The starting design was a 118-residue nanobody (VHH) set against a largely helical patch of a DUF2007 domain-containing protein from Sphingomonadales.

Target sequence: MSLVELARFPTKIKADICKSFLQSHEIMSVIFDDGMNNFFGGGGLIAVKLMVLDEDHDEAASLLAKAELL

Starting design: EVQLVESGGGLVQPGGSLTLSCAASGFTVSDFDFAWYRQAPGKKRELVAGILRRDRTFYMDSVKGRFTISRDNAKNSVYLQMNSLRAEDTAVYYCAADSIIRPGVDYWGQGTLVTVSS

Backbone model:
């Protein structure tokens, strides 16, 4: 079992909301913040990543899309 | 300079209500995602409610139906209406905003204490 990237977000708050939503549906997730994208050149990509188990990926993606969180 | 100032905390009896306010300055609230977090003694800070752009809202399960987050763009403020308060809602409540301009940079208020006790 391995973690895979489900989505990326520009804000930590939205990532936290998605994590809490998945948790209410009994899906484990982890948030990876690629660190200090506060520096000018580091913020070119969306840095807040929501990770799930690879076996949960399709269900998690479907749930978030139906909730309009993606 | 960006500032978030919470107010409205206090002592209330179980079953009571409080309204928390988060006054924002230095930015327009419509351009940011906002959330209320809380931290009880000895516990990790947890998300309580969020309000995304276009006023989309989200709540943790334990407060759903009791708490309402809202945004008033004219007053540049975000609110948390807390009804049917319980002892387990006792915590320091923080308003937080995520910067759209600098992803990964967030702003936090200093917190307002809510105590639910008979």
């Amino acid at each position: 079992m391995s973690l895979v990237e489900l989505a990326r977000f520009p804000t930590k708050i939205k990532a936290d909301i998605c994590k809490s939503f998945l948790q209410s549906h009994e899906i484990m997730s982890v948030i990876f913040d690629d660190g200090m994208n506060n520096f000018f050149g580091g913020g070119g990509l969306i840095a807040v990543k929501l990770m799930v188990l690879d076996e949960d990926h399709d269900e998690a993606a479907s749930l978030l899309a139906k909730a309009e969180l993606l | 300079e960006v500032q978030l100032v919470e107010s409205g905390g206090g002592l209330v009896q179980p079953g009571g209500s409080l309204t928390l306010s988060c006054a924002a300055s230095g930015f327009t609230v419509s351009d940011f995602d906002f959330a209320w977090y809380r931290q009880a003694p000895g516990k990790k800070r947890e998300l309580v409610a969020g309000i995304l752009r276009r006023d989309r809202t989200f709540y943790m399960d334990s407060v759903k139906g009791r708490f309402t987050i809202s945004r008033d763009n004219a007053k540049n403020s975000v609110y948390l209406q807390m009804n049917s308060l319980r002892a387990e809602d006792t915590a320091v409540y923080y308003c937080a905003a995520d910067s759209i301009i600098r992803p990964g940079v967030d702003y936090w208020g200093q917190g307002t204490l809510v105590t639910v006790s008979s």

All structures and binding outcomes were computed rather than measured. Residues are numbered sequentially along each chain, not by an antibody scheme.

Binder Asp33 (CDR1) and Asp98 (CDR3) hydrogen-bonded to target Thr11 and, with binder Ala35, lay against target Ile13. Framework Tyr37 hydrogen-bonded to target Asp16, while binder Leu47, Leu52 and Phe58 gathered around target Ile17. In CDR2, Arg56 reached the backbone of target Ala67 and Glu68. Each candidate was built from and compared with the template, meaning the best design so far.

The first candidate, G104L, replaced a CDR3 glycine that grazed target Pro10. Predicted binding moved neither up nor down, and the template was retained. Leu104 formed a backbone hydrogen bond with target Pro10 and met target Ile46, but binder Leu52 lost target Lys14, possibly offsetting the gain.

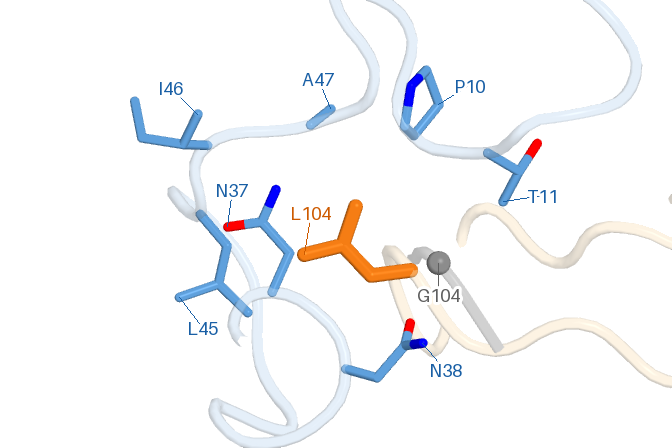
G104L near target Pro10, Thr11 and Ile46, with the old side chain in gray, the new one in orange and target residues in blue. Here and below, any dashes link polar atoms that lie close in one sampled model; some don't hold up in repeat predictions, and the text doesn't count them.

F32Y and D33F altered CDR1, where Phe32 had no stable target contact and Asp33 engaged target Thr11 and Ile13. The computed effect on binding was strongly unfavorable. The candidate could not be placed reliably on the target. Exchanging a small hydrogen-bonding group for a ring may have been responsible, although neither substitution was tested alone.

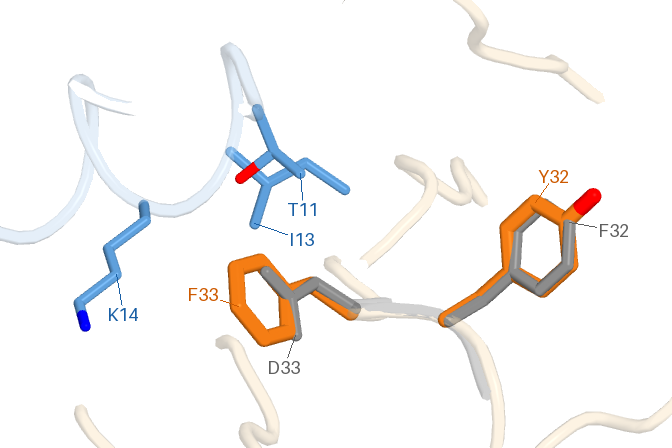
F32Y and D33F laid onto the template's pose, beside target Thr11, Ile13 and Lys14.

T28S trimmed a CDR1 threonine that had no lasting contact with the target. Predicted binding stayed put, as did the template. Serine made no steady contact either, consistent with a position outside the interface.

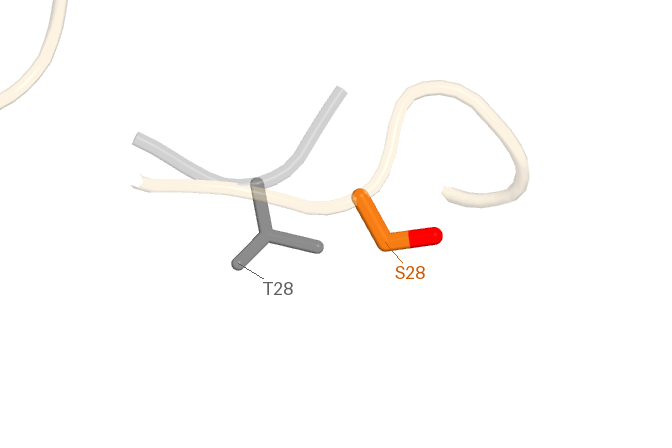
T28S, with no target residue close enough to be drawn.

G50I in CDR2 and A97Y in CDR3 enlarged residues that brushed target Ile17 and Ile13, respectively. Next to the template, this candidate was predicted to bind far worse. No dependable pose emerged, suggesting that at least one site lacked room for a large side chain.

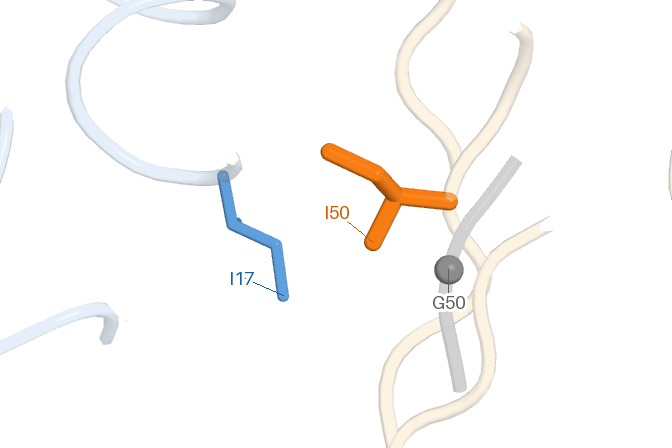
G50I beside target Ile17.

A35I and P103I changed a CDR1 alanine resting on target Ile13 and a CDR3 proline resting on target Pro10. The candidate was modelled as a weaker binder than the template. Its placement was uncertain, and either crowding at position 35 or loss of the proline's rigidity could have contributed.

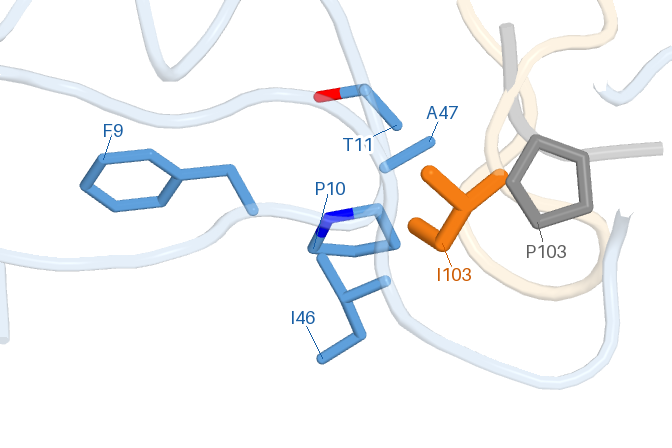
P103I laid onto the template's pose, near target Phe9, Pro10 and Thr11.

R54Y in CDR2 and D106S in CDR3 replaced two charged residues, neither in steady contact with the target. The pair appeared to help predicted binding, and this candidate became the template. Neither new residue made a stable contact, although binder Asp33 added packing against target Thr11. The contacts did not clearly explain the gain or assign it to either substitution.

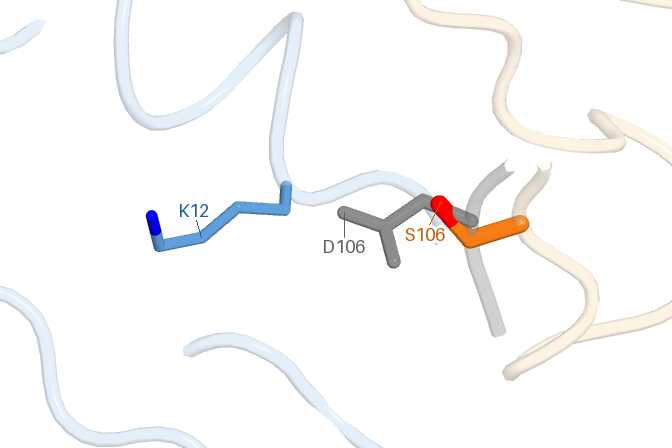
D106S near target Lys12.

R53K exchanged a CDR2 arginine that had no regular partner on the target. Modelled binding remained about level, and the substitution was not carried forward. Lysine kept the positive charge and was similarly unengaged, which probably explained the tolerance.

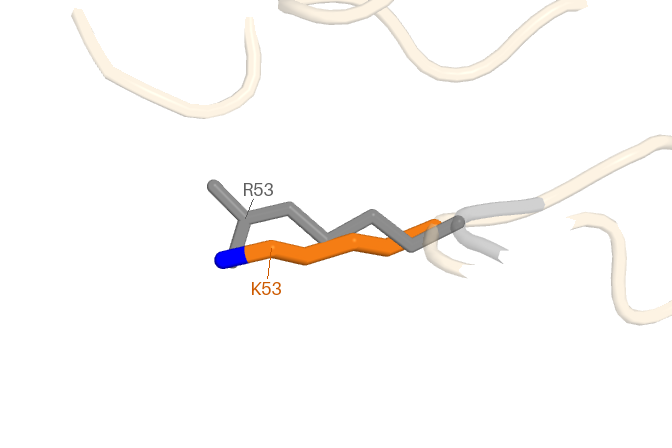
R53K, with no target residue within drawing range.

D33V removed the aspartate that contacted target Thr11 and Ile13, while I100L altered a CDR3 residue that skimmed target Pro10 and Thr11. The predicted effect was highly unfavorable. In a shifted pose, Val33 only grazed target Ile17, Leu100 had no steady partner, and binder Ala35 left target Ile13. Valine's inability to keep the aspartate's hydrogen bond may have mattered, but its effect was not isolated.

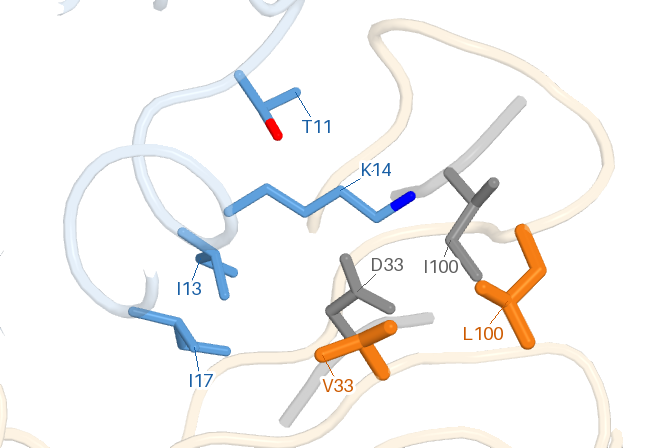
D33V and I100L with target Thr11, Ile13, Lys14 and Ile17.

R56I replaced the CDR2 arginine that hydrogen-bonded to the backbone of target Ala67 and Glu68. Predicted binding went up, making this candidate the new template. Ile56 itself only brushed target Phe21 and Ala67, but the nanobody shifted. Binder Leu47 gained target Ser20, and binder Leu52 settled against target Phe21 and Leu69. Binder Arg53 and Tyr54 now engaged target Glu68, whereas binder Asp33 gave up target Thr11 and Ile13. Removing a polar tether probably allowed CDR2 to cover a more hydrophobic surface.

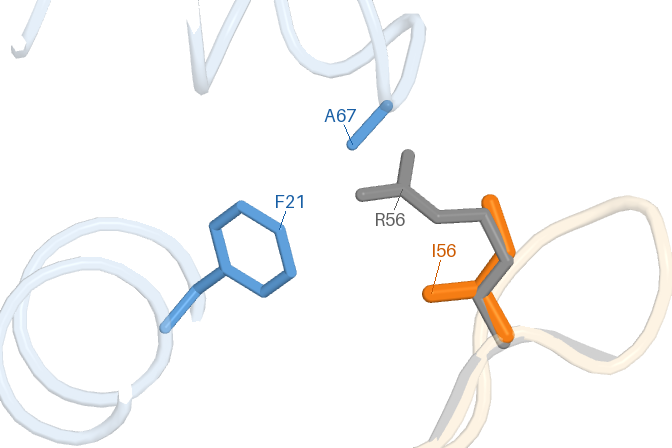
R56I near target Phe21 and Ala67, with the previous binder laid onto the new pose.

A97M lengthened the CDR3 alanine at the edge of target Ile13. Compared with the template, the candidate was expected to bind much worse. Met97 still made only marginal contact, and the pose moved, separating binder Leu47 from target Ser20 and binder Leu52 from target Phe21 and Leu69. Together with the earlier tyrosine-containing candidate, this suggested limited space at position 97.

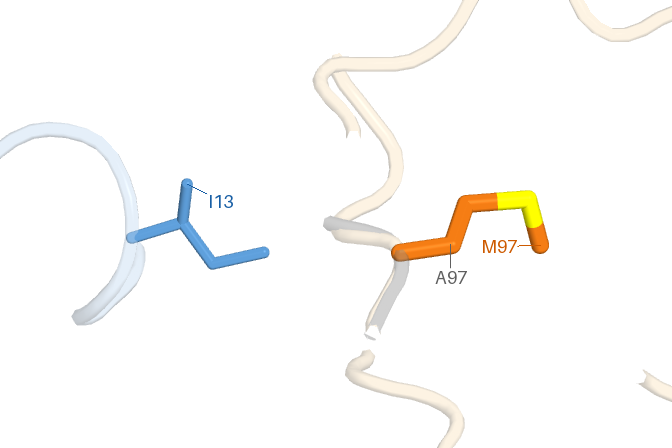
A97M beside target Ile13, with the template laid onto the new pose.

R53G removed the CDR2 side chain that now formed a salt bridge with target Glu68. The result was a far weaker predicted binder. Gly53 had no steady contact, and the nanobody slid toward its earlier arrangement: binder Asp33 and Ala35 regained their old partners, while Leu47 and Leu52 lost their new ones. The salt bridge probably supported the shifted pose, although glycine may also have loosened the loop. The tolerated R53K had kept the charge and preceded this bridge.

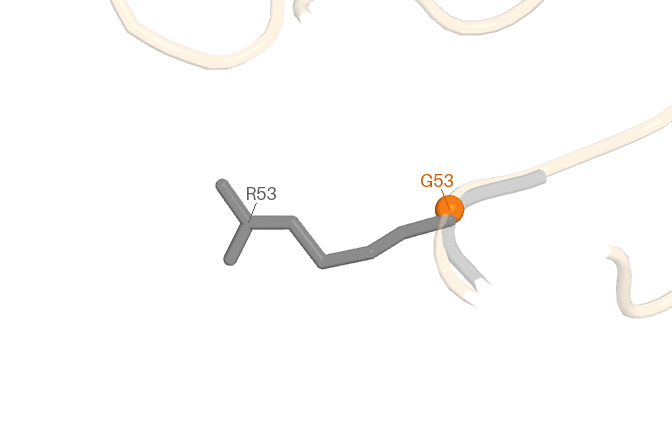
R53G, with the template laid onto the new pose and no target residue near enough to draw.

Y54H and I56F changed a CDR2 tyrosine lying against target Glu68 and the isoleucine bordering target Phe21 and Ala67. Together they appeared to hurt predicted binding severely. His54 scarcely reached target Glu68, and Phe56 found no stable contact. The binder also lost its Arg53 salt bridge and its leucine packing on target Ser20 and Phe21. Either a smaller ring at 54 or added bulk at 56 could have unsettled CDR2.

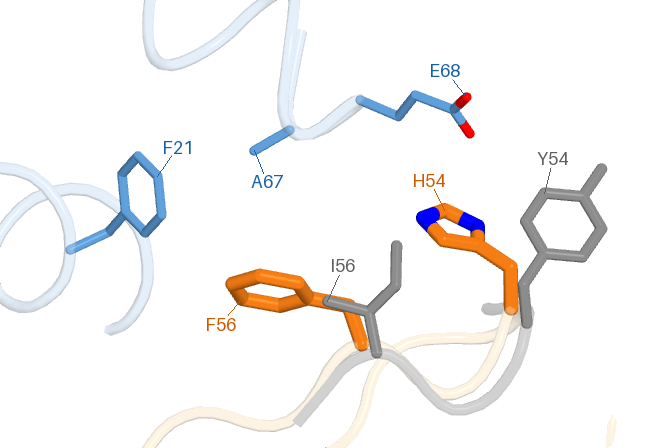
Y54H and I56F near target Phe21, Ala67 and Glu68, with the template laid onto the new pose.

Y59S shortened a CDR2 residue that grazed target Ser24, and S106I enlarged a CDR3 residue that grazed target Thr11 and Ile13. Their computed effect on binding was markedly unfavorable. No reliable pose was obtained, and such light original contacts offered little explanation.

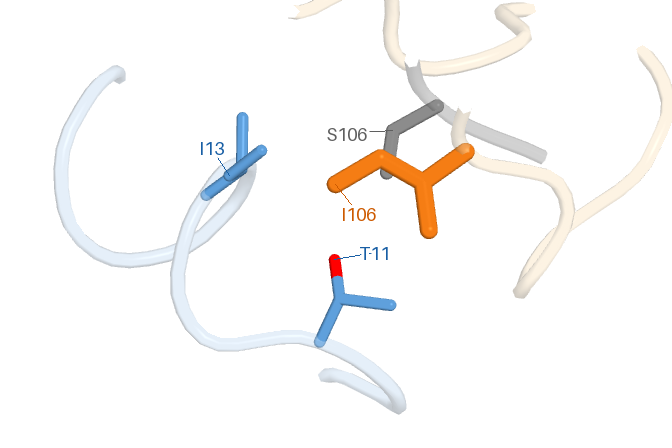
S106I beside target Thr11 and Ile13.

I56K put a long, positively charged side chain in place of the isoleucine that skimmed target Phe21 and Ala67. Predicted binding went down. Lys56 hydrogen-bonded to the backbone of target Ala67 and lay against target Glu68, much as arginine had. Binder Asp33 and Ala35 recovered their earlier contacts, while Leu47 and Leu52 lost their newer ones. This supported the inference that a polar tether here favored the poorer pose.

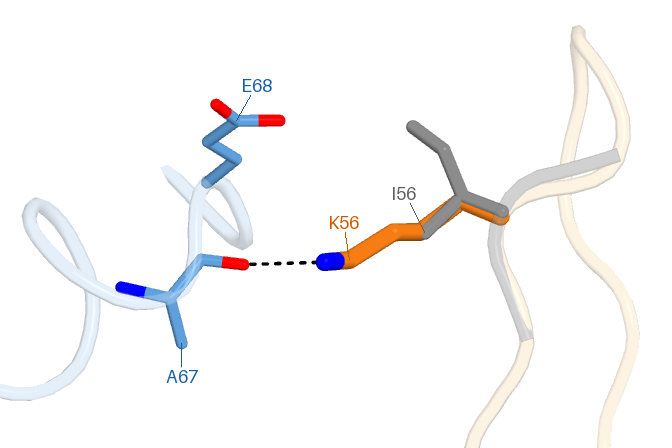
I56K near target Ala67 and Glu68, with the template laid onto the new pose.

F58N replaced a CDR2 ring spanning target Ile17, Ser20 and Phe21, and S106F replaced the serine lightly touching target Thr11 and Ile13. Against the template, the candidate was modelled to bind far worse. Asn58 kept the same partners, now hydrogen-bonding to target Ser20, and Phe106 packed against target Ile13. However, the pose shifted, and binder Leu47 and Leu52 again lost their newer contacts. The local gains apparently did not repay that loss, though either substitution could have caused it.

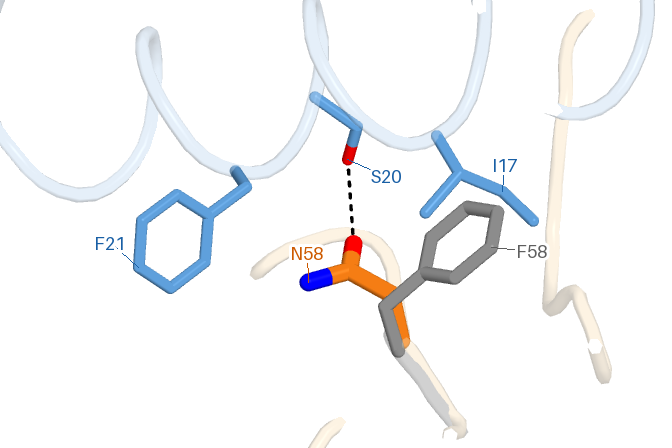
F58N with target Ile17, Ser20 and Phe21, and the template laid onto the new pose.

D98G and G104M altered CDR3, where Asp98 hydrogen-bonded to target Thr11 and rested on target Ile13 and Lys14, and Gly104 brushed target Pro10 and Thr11. The candidate was predicted to be a much weaker binder. Its position on the target was unresolved. Loss of the aspartate was a plausible cause, since leucine at 104 had been tolerated, but that test involved another side chain and an earlier pose.

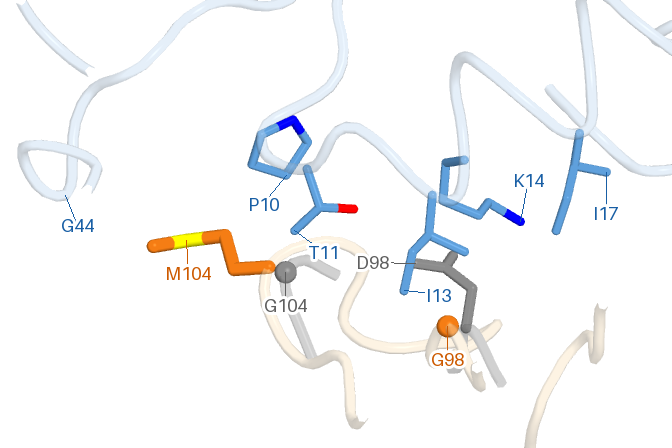
D98G and G104M near target Pro10, Thr11, Ile13 and Lys14.

L52Q changed the CDR2 leucine seated on target Phe21 and Leu69, and G104L changed the glycine bordering target Pro10 and Thr11. The combination appeared to impair computed binding greatly. It yielded no trustworthy pose. A polar amide would probably suit that hydrophobic patch poorly, although G104L had been neutral only in the starting design and could have contributed here.

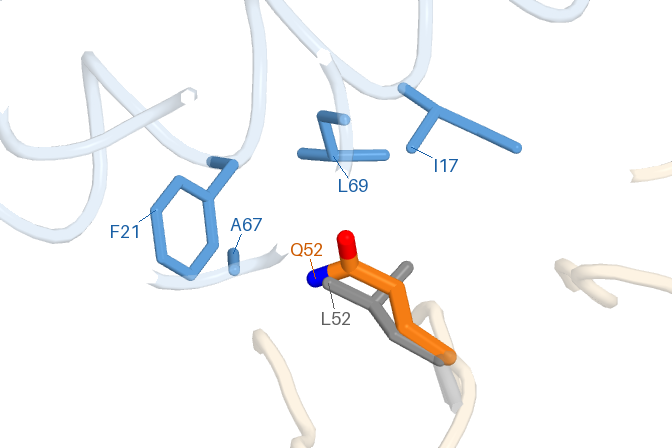
L52Q laid onto the template's pose, among target Ile17, Phe21, Ala67 and Leu69.

The best design overall carried R54Y, R56I and D106S. It was predicted to bind far better than the starting design, with a confidently modelled interface.

Final design: EVQLVESGGGLVQPGGSLTLSCAASGFTVSDFDFAWYRQAPGKKRELVAGILRYDITFYMDSVKGRFTISRDNAKNSVYLQMNSLRAEDTAVYYCAADSIIRPGVSYWGQGTLVTVSS

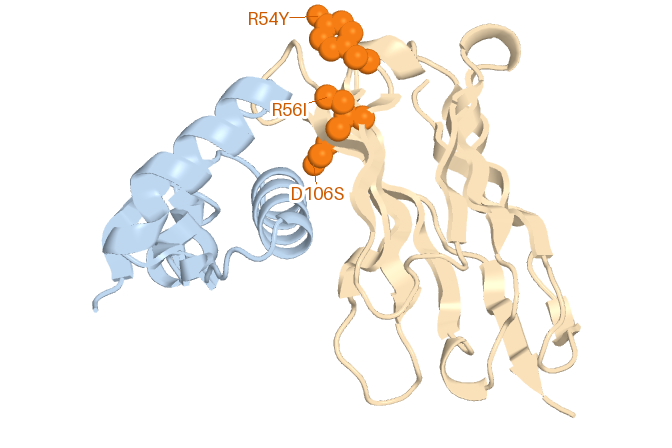
The final complex, with the target in pale blue, the binder in pale orange and the side chains changed by R54Y, R56I and D106S as orange spheres.

Overall, the predictions favored hydrophobic coverage of the target's helical face, flanked by polar anchors. Binder Leu47, Leu52, Phe58 and Met60 covered the surface formed by target Ile17, Ser20, Phe21 and Leu69, while binder Ala96 and Trp108 met target Ile13. The anchors were hydrogen bonds from binder Tyr37 to target Asp16 and from binder Asp98 to target Thr11, plus a salt bridge from binder Arg53 to target Glu68, with the binder's Tyr54 ring alongside. Several of these residues were never varied, so their importance was inferred from contacts alone.

In the binder, the predictions favored an aliphatic side chain at 52, a positive charge at 53, aromatic rings at 54 and 58, isoleucine at 56 and aspartate at 98. They disfavored a long basic residue at 56, glycine at 53 and bulk at 97. Paired substitutions also argued, less directly, against enlarging positions 35, 50 and 106. An added hydrogen bond brought no predicted benefit when binder Leu52 lost its seat on target Phe21 and Leu69.